The starting design was a 65-residue minibinder, modelled against a CBS domain protein from Gammaproteobacteria.

Target: MQTAADIMTKNLVTLPLTASLKDAHAITRDKGIRHLPIMEGEQFVGMLTQKRMMGAVINLLATYGANALERREGQTPVRELVEVDCATVTPDTPLLAVTDFFLKHRHGCLPVVDENGKLVGMLTSSDFVRLCRNLLASLA

Starting binder: SLRMRILDDLLDEIFDLFLDDSEEGIKRQKEIRKKVKKMGRKSMLEAVLELKKIYEEKEAEEENQ

Backbone model:
């Protein structure tokens, strides 16, 4: 039976809890990342979503204007924006259980966190599309 | 200008979030960008409020699919 570890993305871009909204915004803009894991040392703290970040950027822009935006982004710690109450799975979680999450959250992502609290991978719907493609190719 | 670049960047990020690569989606995105940038030349606040509205509408559409 396949588990989260079998298909998860391991090459993760993360930010420390001490980073700023400016740092997060630059990464999401430059790399197209929608969900950014936030770390304290090696411990997974939570997720910063592009949705939450965009809301914060838009509010700063509305409040302070274009000329102050970059400075205000640099003054906003990601600690204020991180979602600590996000769902996670373990590397041993069966993929069938993971699919239940993605049937309810089409564009979400699911951090894979080990028993020590370390982030070891990430799952998105794209991982399942890739799995499906590989299975279909094997039927040729 | 700085205002136009910021608006373009935010629009790019919003359109990437909701991905619509169809011919109609691309045409609509171009029309939205033109509208928002025109608003931003007159009032950055009005452009930002329109961005917020677009974002919220796209989010609601995603939840209904």
């Amino acid at each position: 039976m396949q588990t989260a570890a079998d298909i998860m993305t391991k090459n993760l871009v993360t930010l420390p809890l001490t980073a700023s909204l400016k740092d997060a915004h630059a990464i999401t803009r430059d790399k197209g990342i929608r969900h950014l894991p936030i770390m304290e040392g090696e411990q997974f703290v939570g997720m910063l979503t592009q949705k939450r970040m965009m809301g914060a950027v838009i509010n700063l822009l509305a409040t302070y204007g274009a000329n102050a935006l970059e400075r205000r982004e640099g003054q906003t710690p990601v600690r204020e924006l991180v979602e600590v109450d996000c769902a996670t799975v373990t590397p041993d979680t069966p993929l069938l259980a993971v699919t239940d999450f993605f049937l309810k959250h089409r564009h979400g992502c699911l951090p894979v966190v080990d028993e020590n609290g370390k982030l070891v991978g990430m799952l998105t719907s794209s991982d399942f599309v890739r799995l499906c493609r590989n299975l279909l190719a094997s039927l040729a | 200008s700085l205002r136009m670049r910021i608006l373009d960047d935010l629009l790019d990020e919003i359109f990437d979030l909701f991905l619509d690569d169809s011919e109609e989606g691309i045409k609509r995105q171009k029309e939205i960008r033109k509208k928002v940038k025109k608003m931003g030349r007159k009032s950055m606040l009005e452009a930002v409020l329109e961005l917020k509205k677009i974002y919220e509408e796209k989010e609601a559409e995603e939840e209904n699919q």

The binder laid its first and third helices against a mostly helical site. On helix 1, L2, I6 and L10 covered the target's M54, L61, A66, N67 and L69, while E13 hydrogen-bonded to target H25 and the backbone at D16 and L17 bonded to target R34. On helix 3, M44 and V48 met the patch around target L61, and Y55 and E59 met target K51.

All structures and binding outcomes here were computed, not measured. Each trial mutated the best binder so far, the baseline.

## Trial 1

E59→A was predicted to be neutral. This helix 3 glutamate had formed a salt bridge with target K51, which alanine could not keep. Binder F18 came to rest on that lysine and binder K52 bonded to target N59, perhaps compensating.

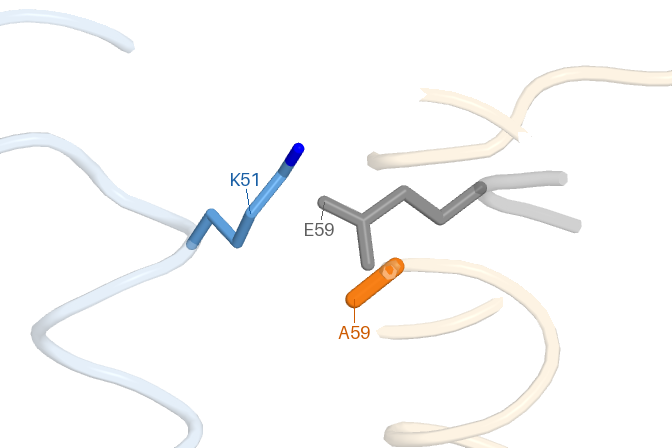
E59→A beside target K51, with the old side chain gray, the new one orange and the target blue. Only one of the repeated predictions is pictured each time, with dashes for its possible hydrogen bonds; some don't hold up in repeat predictions, and the text doesn't count them.

## Trial 2

L2→M left predicted binding unchanged. Near the start of helix 1, methionine lay against target A66 and N67 just as leucine had, so either flexible, greasy side chain seemed to serve.

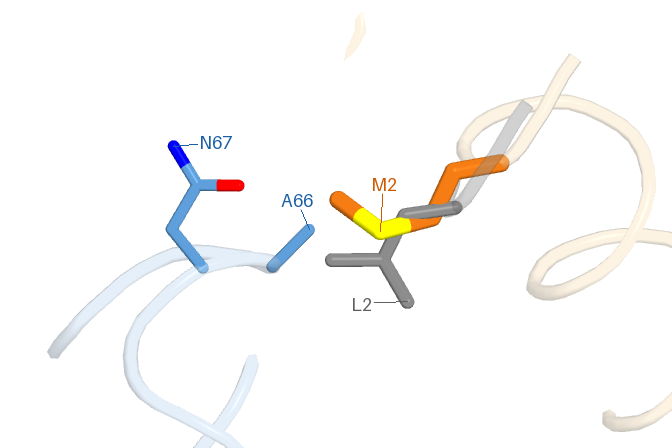
L2→M with target A66 and N67.

## Trial 3

I6→V + D9→L + E59→L + E62→D ranked about level with the baseline. The shorter valine kept target L61 but lost A66 and L69, and position 9 still had no lasting contact. Binder L59 touched target K51 without a salt bridge, while D62 paired with target K51 and R106. Losses and gains may have cancelled.

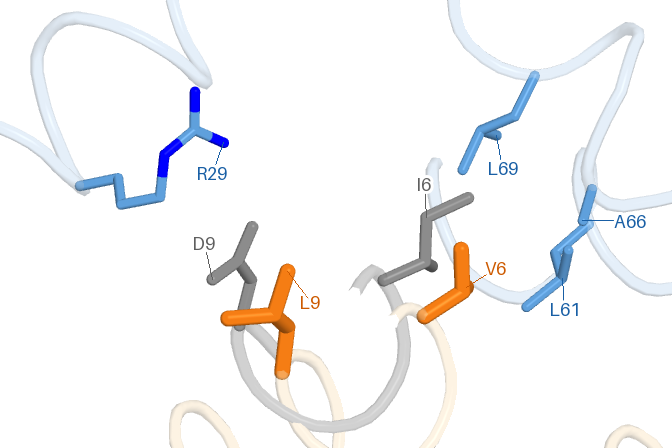
I6→V and D9→L with target R29, L61, A66 and L69.

## Trial 4

L2→F + E13→D + L19→M + E59→D was predicted to be harmless. Phenylalanine retained only target A66, and the shortened D13 kept target M54 but lost H25 and R29. Binder D59 preserved the salt bridge to target K51, and loop position 19 remained peripheral.

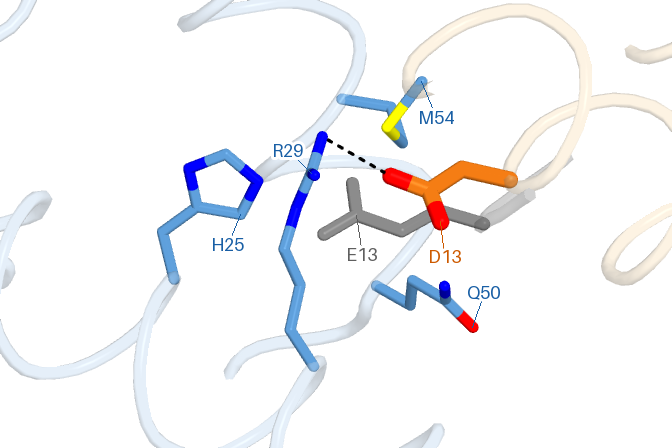
E13→D with target H25, R29, Q50 and M54.

## Trial 5

L10→F + E13→D + L17→A + E62→Y was predicted to bind more weakly, and no reliable pose emerged. Binder L10 had covered target M54, and L17 had lain against target R34 and Q50. Enlarging one and trimming the other may have spoiled the fit of helix 1, but no single mutation could be blamed.

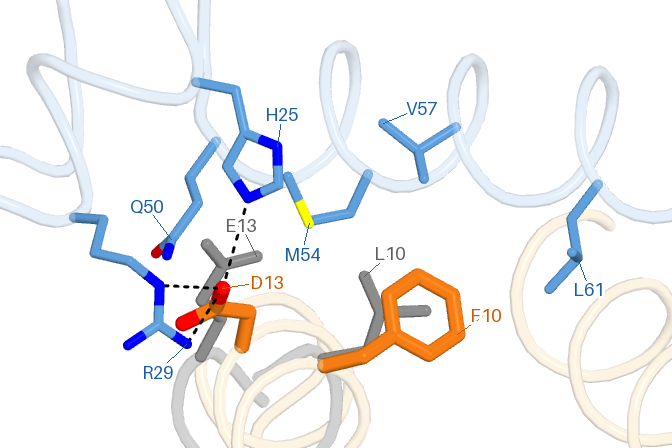
E13→D and L10→F with target H25, R29, Q50, M54, V57 and L61.

## Trial 6

L2→M + M44→L + Y55→E + E62→A made no real difference to predicted binding, though the binder shifted. Its E55 formed a salt bridge with target K51, position 44 traded target L61 for I58, and position 2 lost its contacts. A different arrangement apparently did about as well.

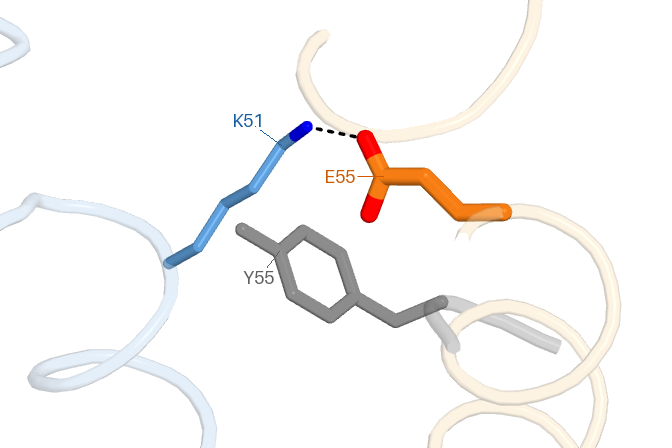
Y55→E beside target K51, with the old binder laid onto the new pose.

## Trial 7

L2→F + E62→K was predicted to be neutral. Phenylalanine again touched target A66 but not N67. The new lysine on helix 3 approached target K51, and any repulsion between these like charges carried no evident net cost.

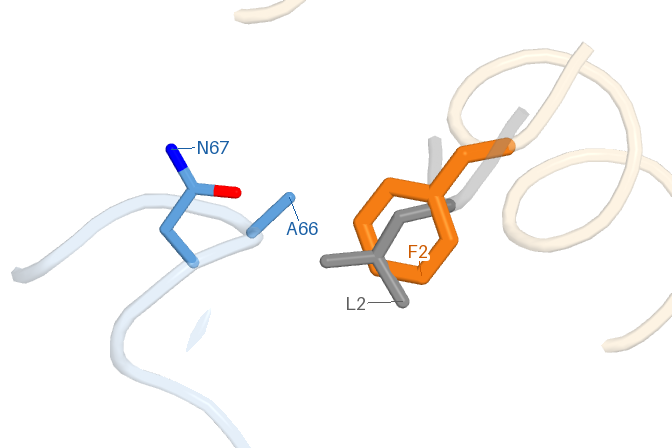
L2→F with target A66 and N67.

## Trial 8

V48→M + E59→W ranked lower and gave no trustworthy pose. Binder V48 had nestled against target I58, L61 and A62, where a longer side chain might not fit. The bulky tryptophan, replacing a partner of target K51, could also have been responsible.

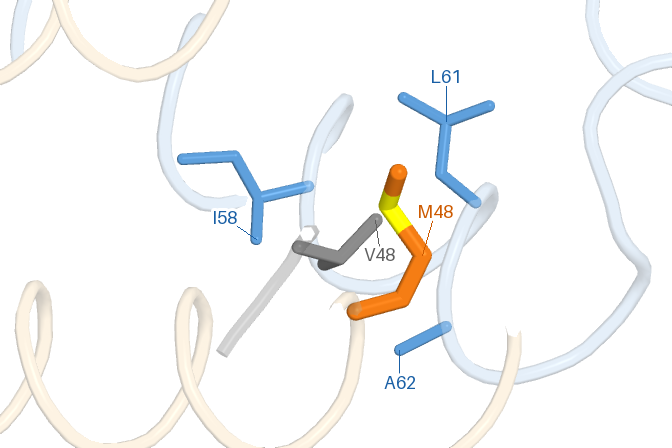
V48→M with target I58, L61 and A62.

## Trial 9

E13→I was predicted to be deleterious, leaving the pose uncertain. Glutamate had hydrogen-bonded to target H25 and lain against R29 and M54. Since aspartate had lost that bond in trial 4 without evident harm, the trouble may have been a branched, nonpolar group in these partly basic surroundings.

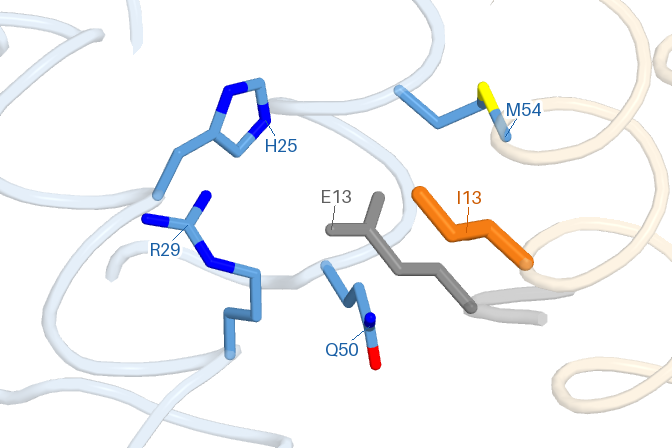
E13→I with target H25, R29, Q50 and M54.

## Trial 10

With D16→Y, predicted binding stayed about the same. The bond to target R34 survived, as it came from the binder's backbone. Tyrosine also leaned on target G32 and bonded to its backbone, without apparent benefit. The starting design remained the baseline.

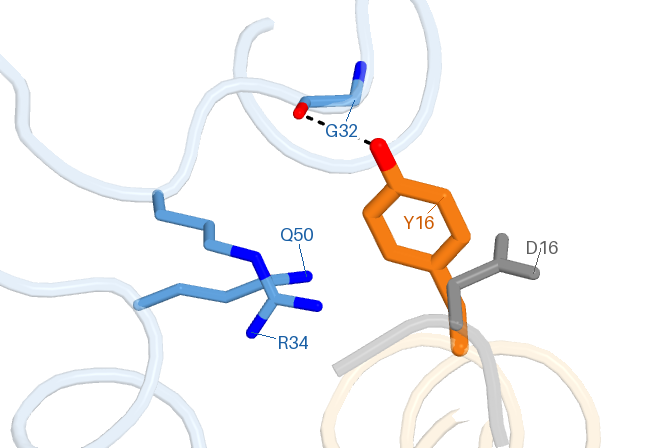
D16→Y with target G32, R34 and Q50.

## Trial 11

L45→F + E59→V was predicted to bind far more tightly and became the baseline. Neither new helix 3 residue held a steady target contact, and the salt bridge from position 59 was gone. Binder K52 gained a hydrogen bond to target N59, and binder Y55 reached target M54. Both had also appeared in trial 3 without a gain, so the contacts left this result largely unexplained.

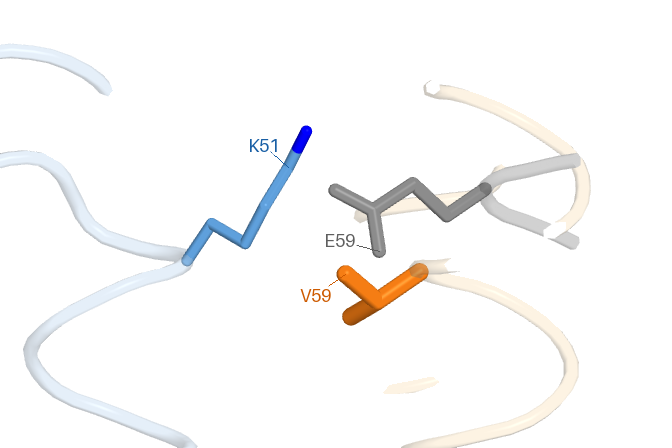
E59→V beside target K51.

## Trial 12

Predicted binding was much weaker with K52→S. This helix 3 lysine had laid its long chain on target I58 and hydrogen-bonded to N59. Serine only grazed I58, suggesting that the position needed reach to do both jobs.

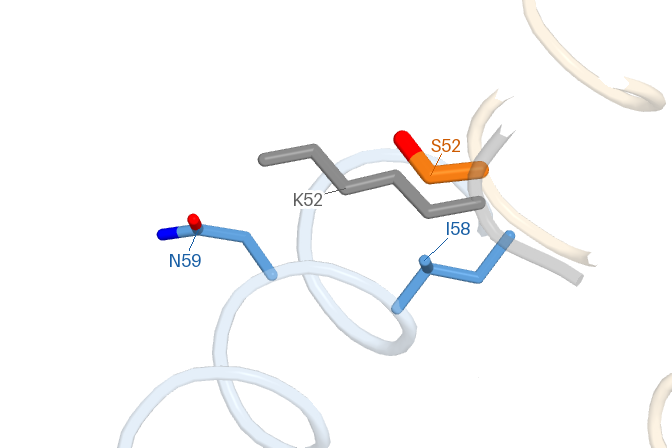
K52→S with target I58 and N59.

## Trial 13

Y55→F was predicted to be beneficial and was carried forward. Tyrosine's hydrogen bond to the backbone of target K51 disappeared, but the ring still covered target K51, M54, G55 and I58. On this largely nonpolar surface, burying the hydroxyl may have cost more than its bond repaid.

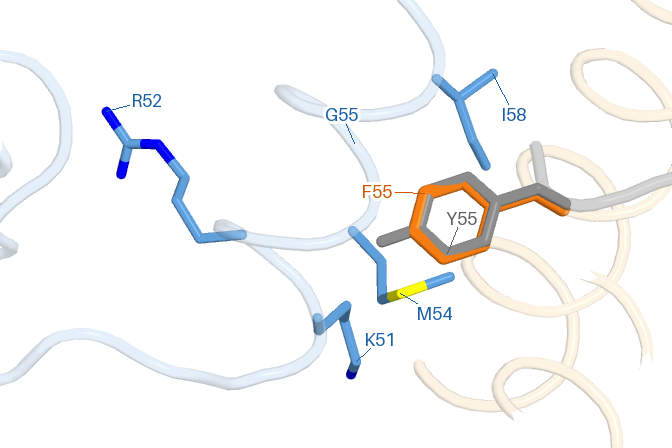
Y55→F with target K51, M54, G55 and I58.

## Trial 14

L2→I + I14→Y + K52→Q + E62→D ranked far lower, with no dependable pose. The set replaced binder K52, the partner of target I58 and N59, and put a large ring at position 14, which had just brushed target M54 and I58. Either was a plausible cause, but neither was isolated.

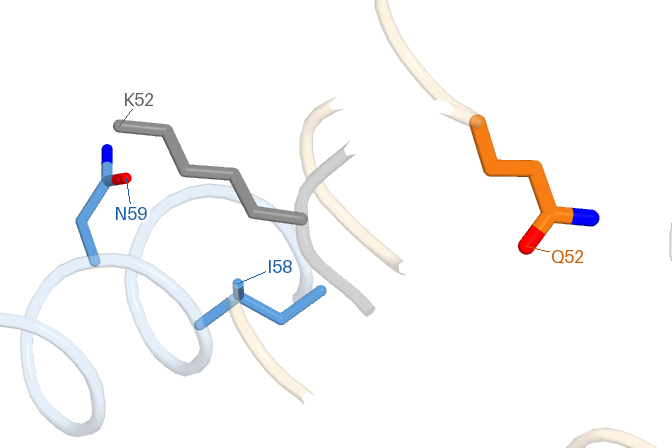
K52→Q with target I58 and N59, the variant laid onto the earlier design's pose.

## Trial 15

F55→L was predicted to be very harmful. Leucine kept target M54 and I58 but lost K51 and G55. Glycine leaves an open spot on a helix, which a broad, flat ring probably covered better than a branched chain.

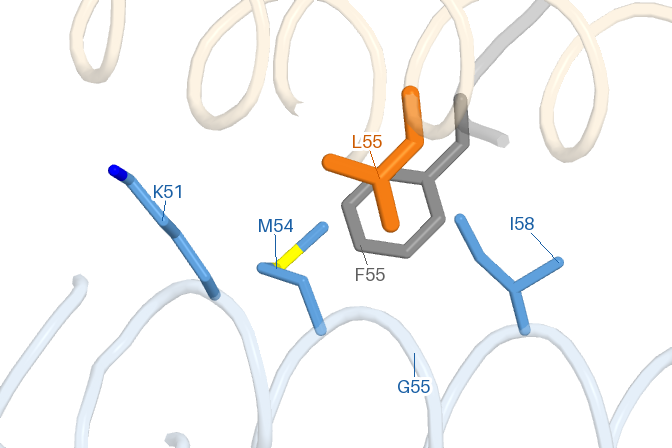
F55→L with target K51, M54, G55 and I58.

## Trial 16

E13→R + Q65→M was predicted to bind much more weakly. Arginine bonded to target T28 and Q50 instead of H25, but brought its positive charge close to R29. The bonds from binder L17 to target R34 and binder K52 to target N59 also vanished. Repulsion seemed likely, although the change at the binder's tip, which had barely met the target, was not tested separately.

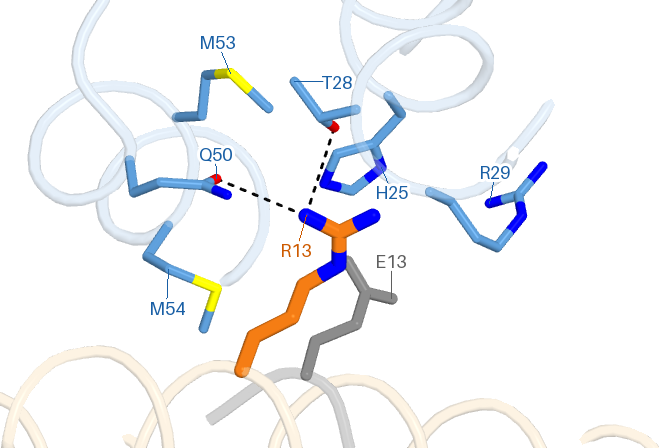
E13→R with target H25, T28, R29, Q50 and M54.

## Trial 17

D8→N + M44→F + I54→V + E62→D ranked higher and became the baseline. Binder F44 settled onto target L61 and A66, which methionine had only skimmed in the previous baseline. Binder positions 8 and 54 had no steady target contact, and D62 kept the salt bridge that E62 had by then formed with target K51. Fuller nonpolar packing was a plausible explanation, though the credit belonged to the set.

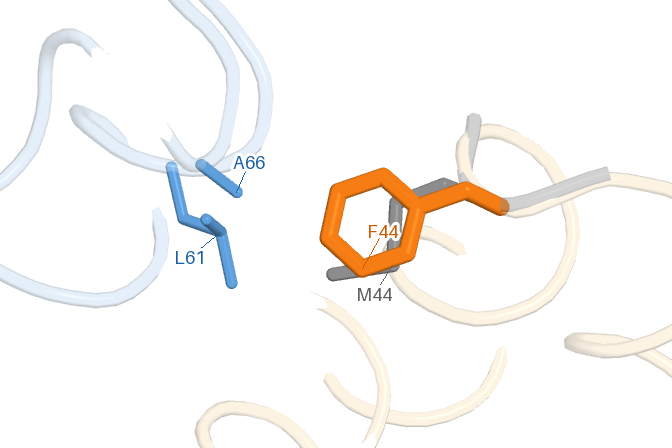
M44→F with target L61 and A66.

## Trial 18

F45→Q was predicted to be neutral and was not kept. Phenylalanine had scarcely touched target A62, whereas glutamine hydrogen-bonded to its backbone. The ring therefore seemed dispensable in this design.

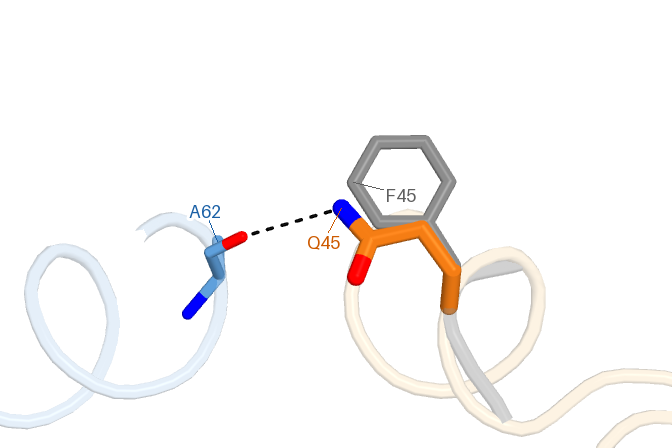
F45→Q beside target A62.

## The resulting design

The best design came from trial 17 and carried D8→N + M44→F + L45→F + I54→V + Y55→F + E59→V + E62→D. It ranked far above the start, with a confidently predicted interface.

Final binder: SLRMRILNDLLDEIFDLFLDDSEEGIKRQKEIRKKVKKMGRKSFFEAVLELKKVFEEKVAEDENQ

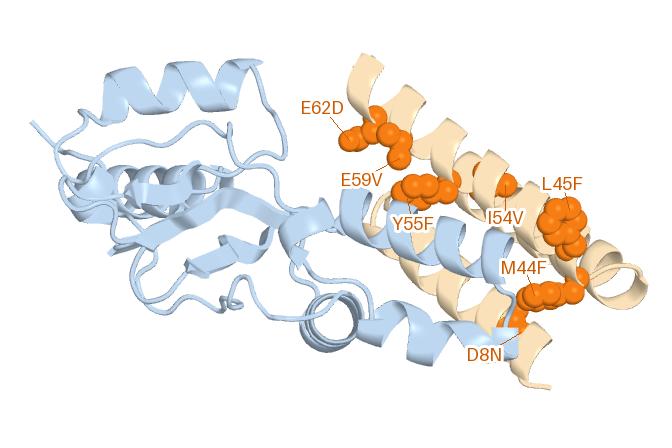
The final complex, with the target pale blue, the binder pale orange and side chains that differ from the start as orange spheres.

## What the target wanted

The predictions favored close, nonpolar packing from helix 3. The clearest preferences were phenylalanine at binder position 55, over target K51, M54, G55 and I58, and a long lysine at 52, spanning target I58 and N59. With less certainty, they favored a small V48 and an aromatic F44 around target L61, and valine at 59.

On helix 1, the favored design kept an acidic residue at 13 near target H25 and R29, nonpolar I6 and L17, and backbone bonds to target R34. Binder positions 2, 16, 45 and 62 tolerated some variety.

The changes to avoid were serine at 52, leucine at 55, and isoleucine or probably arginine at 13, while added bulk at 10, 14, 48 or 59 remained suspect. An extra hydrogen bond or salt bridge did not reliably strengthen predicted binding.